The target is the oligoketide cyclase/lipid transport protein from Nitrososphaera.

Target sequence: MTTINASRKVQAPLDRVWEIIADVDSEPKYYPGLNSVRNISTNGNVIEREVTVGFRNSHGKQTVMLNPKRSVEVIMREGVMTGKRTVTLTPLDGGTATKIDISWDIEVPGVPVLFRGNVKNNIAKGTEEALERIARATQ

Starting minibinder sequence: MDLLRELEEQLERAFEELERIAGSDSPRVQAYGNIFFNAYSSIDDDDDDDDEGEEEAFRMMIHLLQAMARRLRRRRR

This is the structural model for those sequences.
């Protein structure tokens, strides 16, 4: 089990940031290494989807849970990676800024032990890039 | 399937042996790791010929590491 965390303060109200992160169909625009998403079903704030990642063009199955104006959780059920990614929003500066926290709690059972460090480093770098892309989108 | 896992284990053992000889912080060991990771990550899981190409890649990587380890051992004699 591996934990990866990244945080960023953005100069935008929480509602504006929520508009960006709640549009989970657009996640390939923000996360390098996420190539495509295809929704299988939607029931309220719970989405079942299939994804394709850049690593070996592999496929995965995910459950996305929206907690409006608070968090987005992605449960990675099948594929190269299993576990959870959580994006959490916290209002700052009386509501003029927002803290975005991205947390991964994952295993990479589809990756040979030799290469697991490389994959984890790519996820960490990709998470920092995602924060930057999300910040730009709020502006 | 079972063959690919066996080859993965052989690759890991070959890499560990090279690390033992050259040191785990060796720039050469790190460079081999990065090159092999890039090759491994670019193999397309959706490719029609998936297992044969992956098998050949693993065998080539194993051979390269073993050859380097033999070269480094000779320098110790």
């Amino acid at each position: 089990m591996t934990t990866i965390n990244a945080s960023r303060k953005v100069q935008a109200p929480l509602d504006r940031v929520w508009e960006i992160i709640a549009d989970v169909d657009s996640e390939p625009k923000y996360y390098p290494g996420l190539n495509s998403v295809r929704n299988i079903s939607t029931n309220g704030n719970v989405i079942e989807r299939e994804v394709t990642v850049g690593f070996r063009n592999s496929h995965g199955k995910q459950t996305v849970m929206l907690n409006p104006k608070r968090s987005v959780e992605v449960i990675m059920r099948e594929g190269v990676m299993t576990g959870k990614r959580t994006v959490t929003l916290t209002p700052l500066d009386g509501g003029t800024a927002t803290k975005i926290d991205i947390s991964w709690d994952i295993e990479v059972p589809g990756v040979p032990v030799l290469f697991r460090g490389n994959v984890k480093n790519n996820i960490a770098k990709g998470t920092e890039e995602a924060l930057e892309r999300i910040a730009r989108a709020t502006q | 399937m079972d063959l690919l896992r066996e080859l993965e284990e052989q690759l890991e053992r070959a890499f560990e042996e090279l690390e033992r000889i050259a040191g785990s912080d060796s720039p050469r060991v790190q460079a081999y790791g990065n090159i092999f990771f890039n090759a491994y990550s670019s193999i397309d899981d959706d490719d029609d010929d998936d297992d044969e190409g992956e098998e050949e890649a693993f065998r080539m990587m194993i051979h390269l590491l073993q050859a380097m380890a033999r070269r480094l051992r000779r320098r110790r004699r």

All structures and binding changes described here are computational predictions, not laboratory measurements.

The first variant carries Tyr40Leu in binder helix 2, where the tyrosine lies against target Phe55, Arg56, Pro112 and Phe115. The mutation is predicted to weaken affinity greatly, and the starting design remains the parent sequence. No reliable bound arrangement emerges, possibly because leucine cannot span the surface covered by an aromatic ring.

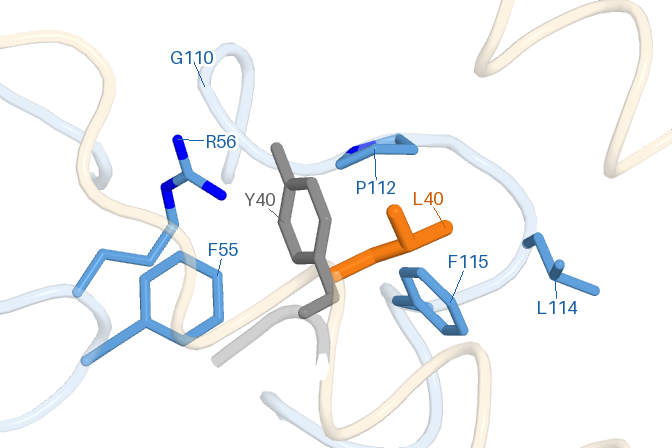
Tyr40Leu is overlaid on the parent pose, with the old side chain gray, the new one orange, and target residues including Phe55, Arg56, Pro112 and Phe115 blue. The close-ups each come from a single predicted structure, whose polar contacts are dashed; the text goes by what most predictions agree on, which may be fewer bonds.

Gly33His adds a side chain in helix 2, where glycine only grazes target Phe115. This variant is a stronger predicted binder and becomes the parent sequence. The histidine rests against target Leu114 and hydrogen-bonds to its backbone and to target Asn118, which loses its bond to binder Asn34. Binder Tyr40 also gains a hydrogen bond to target Arg56. A ring offering both packing and polar atoms probably suits this mixed surface.

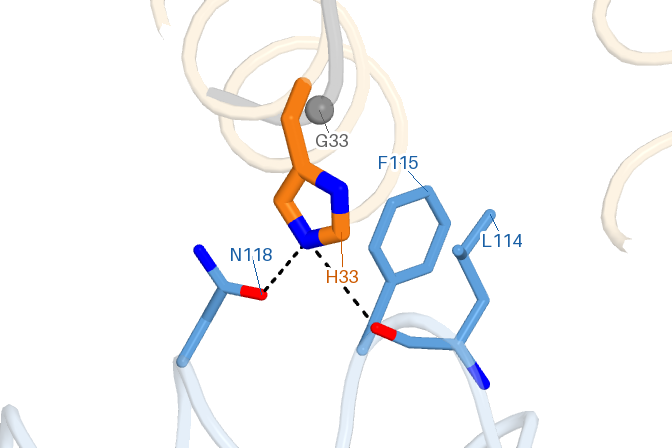
Gly33His is shown with target Leu114, Phe115 and Asn118.

Asp48Glu lengthens a binder loop residue that has no persistent target contact. With it in place, the target is modelled as engaged about as well as by the parent sequence, which keeps Asp48. Glutamate likewise finds no steady partner and preserves the charge.

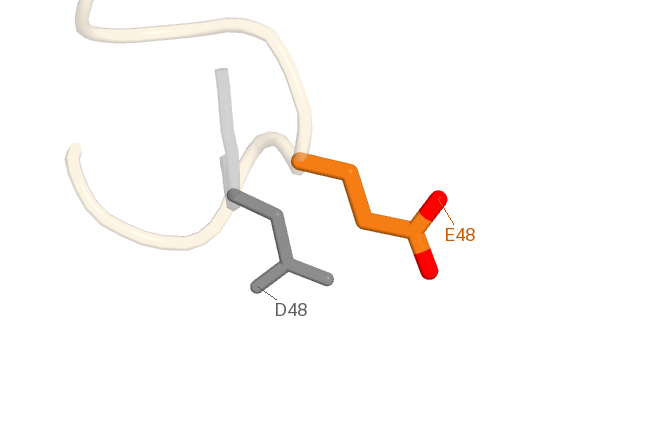
Asp48Glu is shown with no target residue near enough to draw.

His33Ile replaces the histidine bonded to target Leu114 and Asn118. The mutation lowers predicted affinity, so His33 stays. Isoleucine only brushes target Leu114, Phe115 and Asn118. Although binder Asn34 regains its bond to target Asn118, nonpolar bulk apparently cannot replace the histidine's fit and hydrogen bonds.

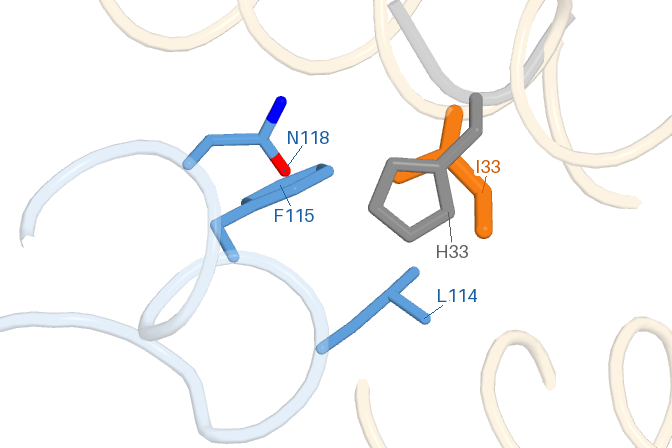
His33Ile is shown with target Leu114, Phe115 and Asn118.

Phe15Val shrinks a helix 1 residue that leans on target Leu114. The variant is a weaker predicted binder than the parent sequence and is set aside. Valine still reaches that leucine but may cover it less fully than the ring does.

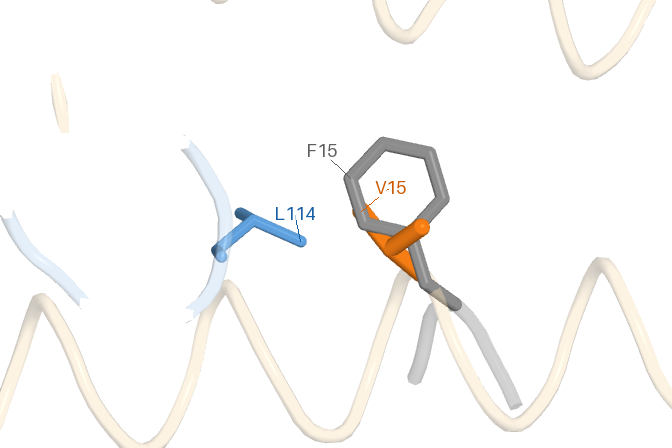
Phe15Val is shown beside target Leu114.

Tyr40Trp enlarges the ring seated among target Phe55, Arg56, Pro112 and Phe115. With tryptophan present, computed engagement roughly matches that of the parent sequence, and Tyr40 is retained. Tryptophan keeps these partners and adds target Val111, while binder Phe37 loses contact with target Phe55. Set beside the leucine result, this suggests that the site prefers a large aromatic residue.

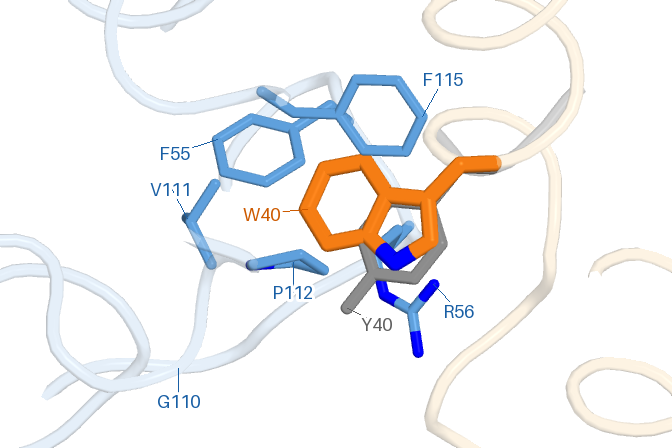
Tyr40Trp is shown with target Phe55, Arg56, Val111, Pro112 and Phe115.

Glu8Arg reverses the charge of a helix 1 residue resting on target Pro112. The mutation sharply reduces predicted affinity and is discarded. The binder can no longer be placed with confidence, so contacts offer no explanation, although arginine's length or positive charge may be unsuitable here.

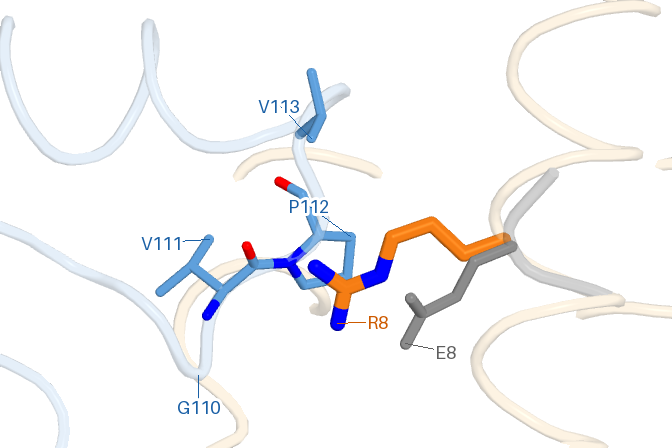
Glu8Arg is overlaid on the parent pose near target Gly110, Val111, Pro112 and Val113.

Phe15Ser puts a small polar residue in place of the ring contacting target Leu114. This variant is expected to bind more weakly than the parent sequence, and Phe15 stays. Serine scarcely reaches the leucine, and a new hydrogen bond from binder Glu8 to the target Val113 backbone apparently does not offset the lost hydrophobic cover.

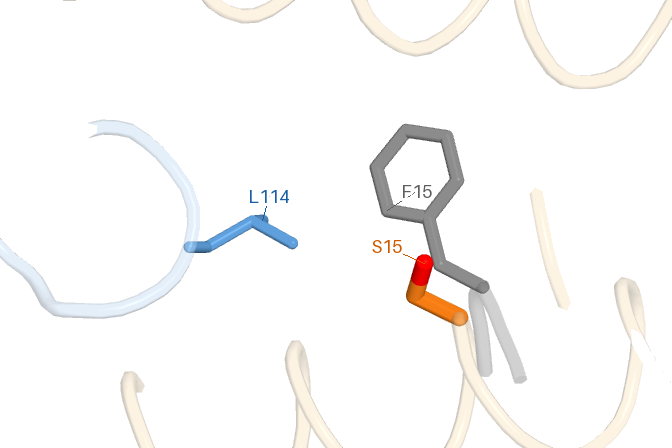
Phe15Ser is shown beside target Leu114.

Asp45Glu extends a loop residue that contacts target Ser58 and holds target Arg56 through a salt bridge, packing and a backbone hydrogen bond. With this mutation, predicted engagement is about unchanged, and the parent sequence stands. Glutamate keeps the packing and backbone bond but trades the salt bridge for a hydrogen bond to target Ser58, plausibly an even exchange.

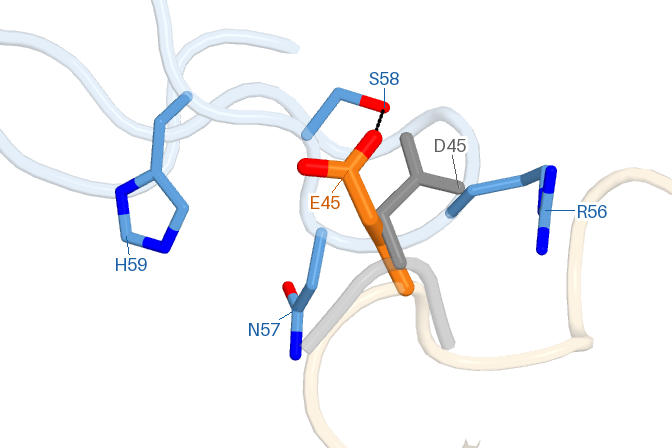
Asp45Glu is shown with target Arg56, Asn57, Ser58 and His59.

Glu55Arg reverses a charge in binder helix 3, at a position with no lasting target contact. The mutation improves predicted affinity and joins His33 in the parent sequence. The arginine makes no steady contact either, so its effect is probably indirect. Binder Asp48 gains a salt bridge and binder Ile43 a backbone hydrogen bond, both to target Arg56, and binder Glu8 bonds to the target Val113 backbone. Binder Asp46 loses its bond to target Asn57. A positive charge may help settle the binder's very acidic loop.

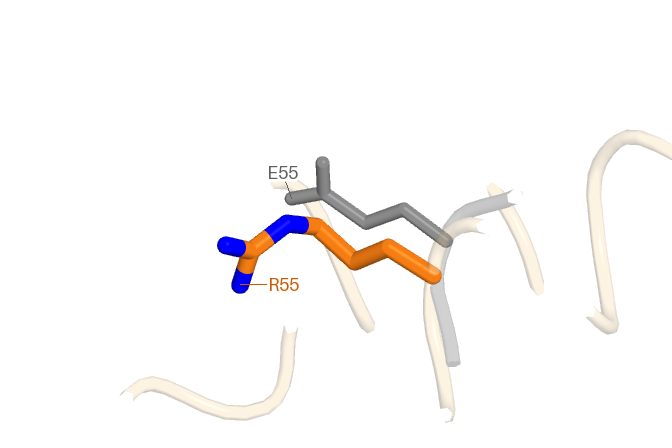
Glu55Arg is shown with no target residue near enough to draw.

Ser41Ala removes the hydroxyl from a helix 2 residue that touches target Phe55 and pairs backbone to backbone with target Arg56. The variant is essentially no different from the parent sequence in predicted binding and is not adopted. Alanine preserves both interactions, suggesting that the hydroxyl is dispensable.

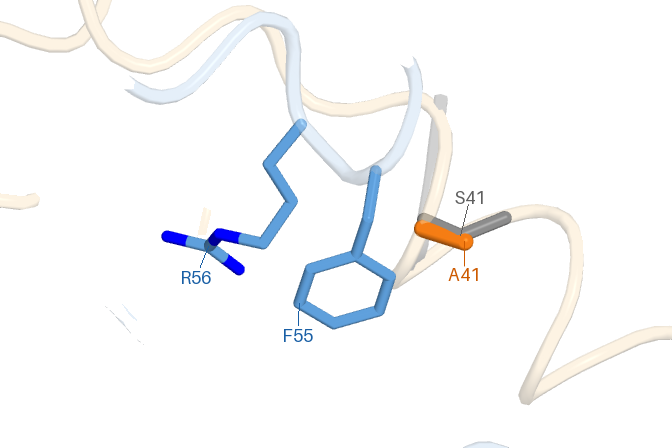
Ser41Ala is shown with target Phe55 and Arg56.

Glu54Ile replaces the helix 3 acid that forms a salt bridge with target Arg56. With isoleucine in place, modelled engagement is worse than with the parent sequence, which keeps Glu54. Isoleucine hardly meets the arginine, which also loses its salt bridge to binder Asp48 and its packing with binder Ile43. The glutamate probably helps hold the arginine among these partners.

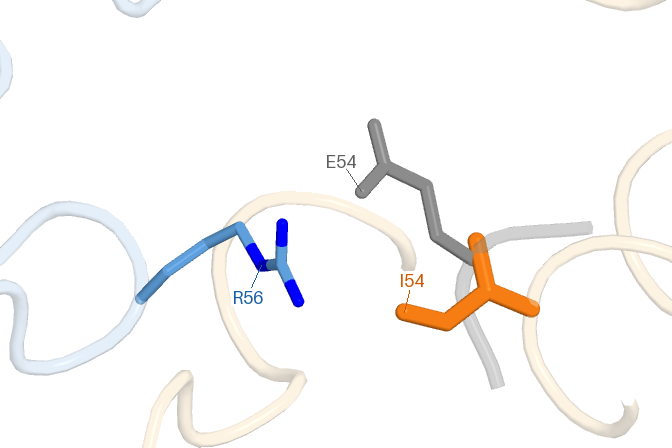
Glu54Ile is shown beside target Arg56.

Ile43Thr alters a loop residue that lies against target Arg56 and bonds to it through the backbone. The mutation weakens computed affinity and is dropped. Threonine keeps the backbone bond and adds a hydrogen bond to the arginine, but its packing disappears, as does the salt bridge from binder Asp48. Nonpolar contact seems more useful here than another polar group.

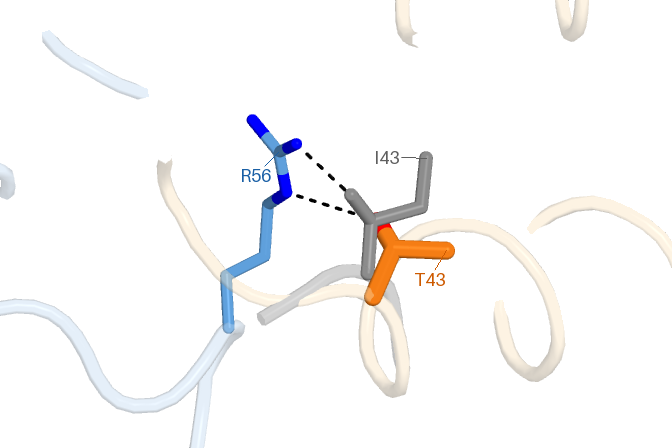
Ile43Thr is shown beside target Arg56.

Asn34Leu changes a helix 2 residue that only skims target Asn118 in the parent sequence. The variant is a far weaker predicted binder, so Asn34 remains. No dependable complex is obtained, and the asparagine's marginal contact does not explain so large an effect. Its hydrogen bond to target Asn118 in several other designs hints that a polar residue suits this site.

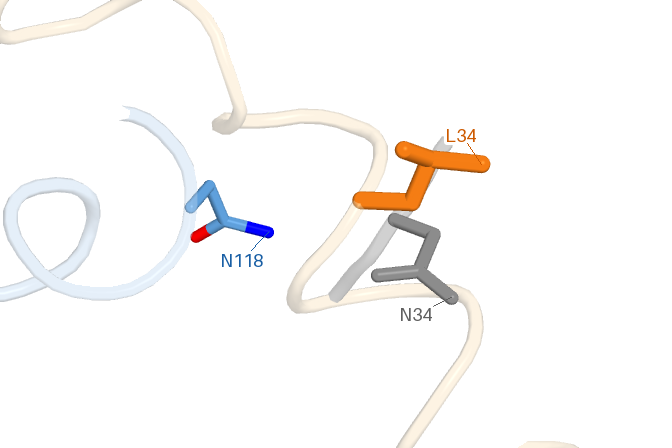
Asn34Leu is overlaid on the parent pose near target Asn118.

Glu8Leu removes the carboxylate from a residue that now both touches target Pro112 and bonds to the target Val113 backbone. With leucine present, the target is predicted to be engaged less well than by the parent sequence, and Glu8 is kept. The proline contact survives but the hydrogen bond does not. Together with the arginine result, this suggests a preference for an acidic hydrogen-bond acceptor.

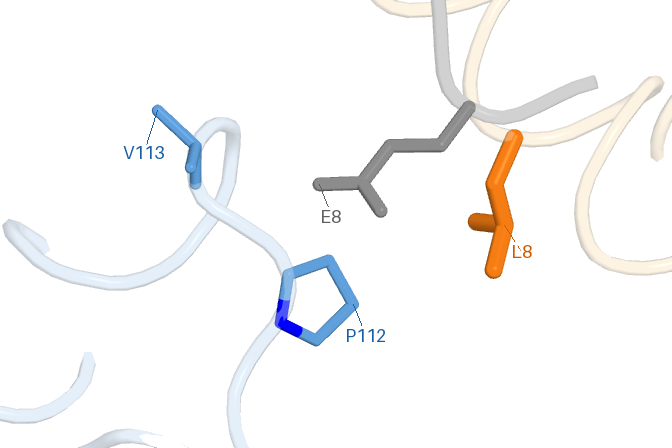
Glu8Leu is shown with target Pro112 and Val113.

Ile43Tyr introduces an aromatic ring where isoleucine supplies packing and a backbone bond to target Arg56. The mutation reduces expected affinity and is not carried forward. Tyrosine loses both interactions and makes only glancing contact with target Arg56 and Asn57. As with threonine, the likely cost is the loss of a compact, nonpolar fit.

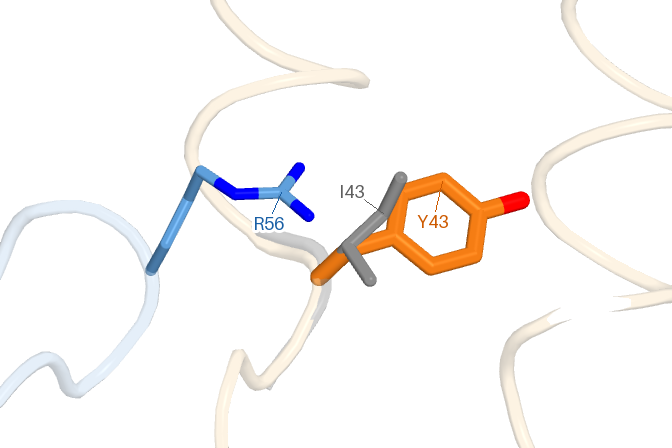
Ile43Tyr is shown beside target Arg56.

Phe15Val is now made in the parent sequence carrying Arg55, again removing the ring that lies on target Leu114. The variant is a much weaker predicted binder and is rejected. Valine still contacts the leucine, but binder Ile43 and Asp48 lose their bonds to target Arg56, and binder Asp44 its bond to target Asn57. These distant losses may explain why the penalty is larger than before.

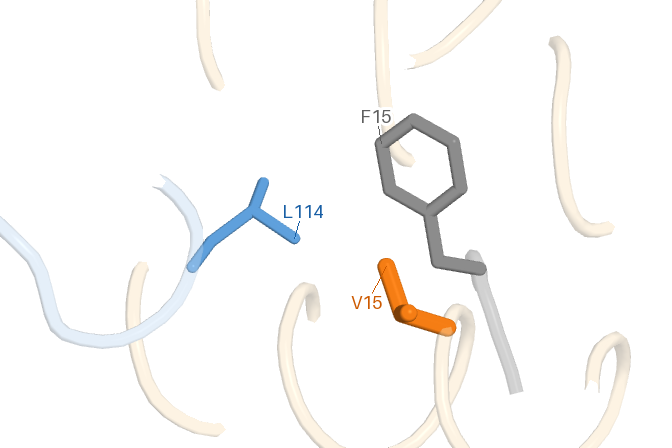
Phe15Val in the Arg55 binder is shown beside target Leu114.

The best design combines Gly33His and Glu55Arg. It is predicted to bind far better than the starting design, and its interface is modelled with confidence.

Final sequence: MDLLRELEEQLERAFEELERIAGSDSPRVQAYHNIFFNAYSSIDDDDDDDDEGEREAFRMMIHLLQAMARRLRRRRR

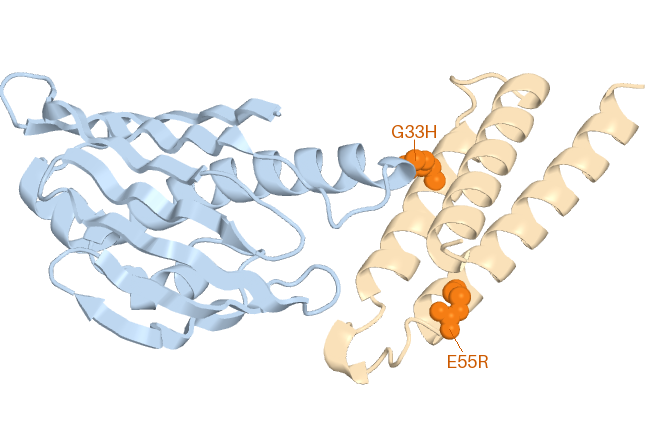
The final complex is shown with the target pale blue, the binder pale orange and the side chains that differ from the start as orange spheres.

For this target, the predictions favor a binder that covers the hydrophobic surface around Phe55, Pro112, Leu114 and Phe115 while surrounding Arg56. On the binder, that means a large aromatic residue at position 40, either tyrosine or tryptophan, and phenylalanine at 15. Binder Leu11, Phe36 and Phe37 add further packing, although none is varied here. At the polar margins, the preferred binder residues are Glu8 for the target Val113 backbone, His33 for the target Leu114 backbone and Asn118, and the neighbouring Asn34.

Around target Arg56, the predictions favor a compact hydrophobic isoleucine at binder position 43 and an acid at 54. Binder Asp45 and Asp48 add salt bridges, while binder Asp44 and Asp46 bond to target Asn57 and His59, respectively. Binder position 41 accepts serine or alanine, 45 accepts either acid, and arginine at 55 appears to help indirectly. The binder changes to avoid are smaller nonaromatic residues at 15 or 40, aliphatic replacements at 8, 33, 34 or 54, arginine at 8, and polar or bulky side chains at 43.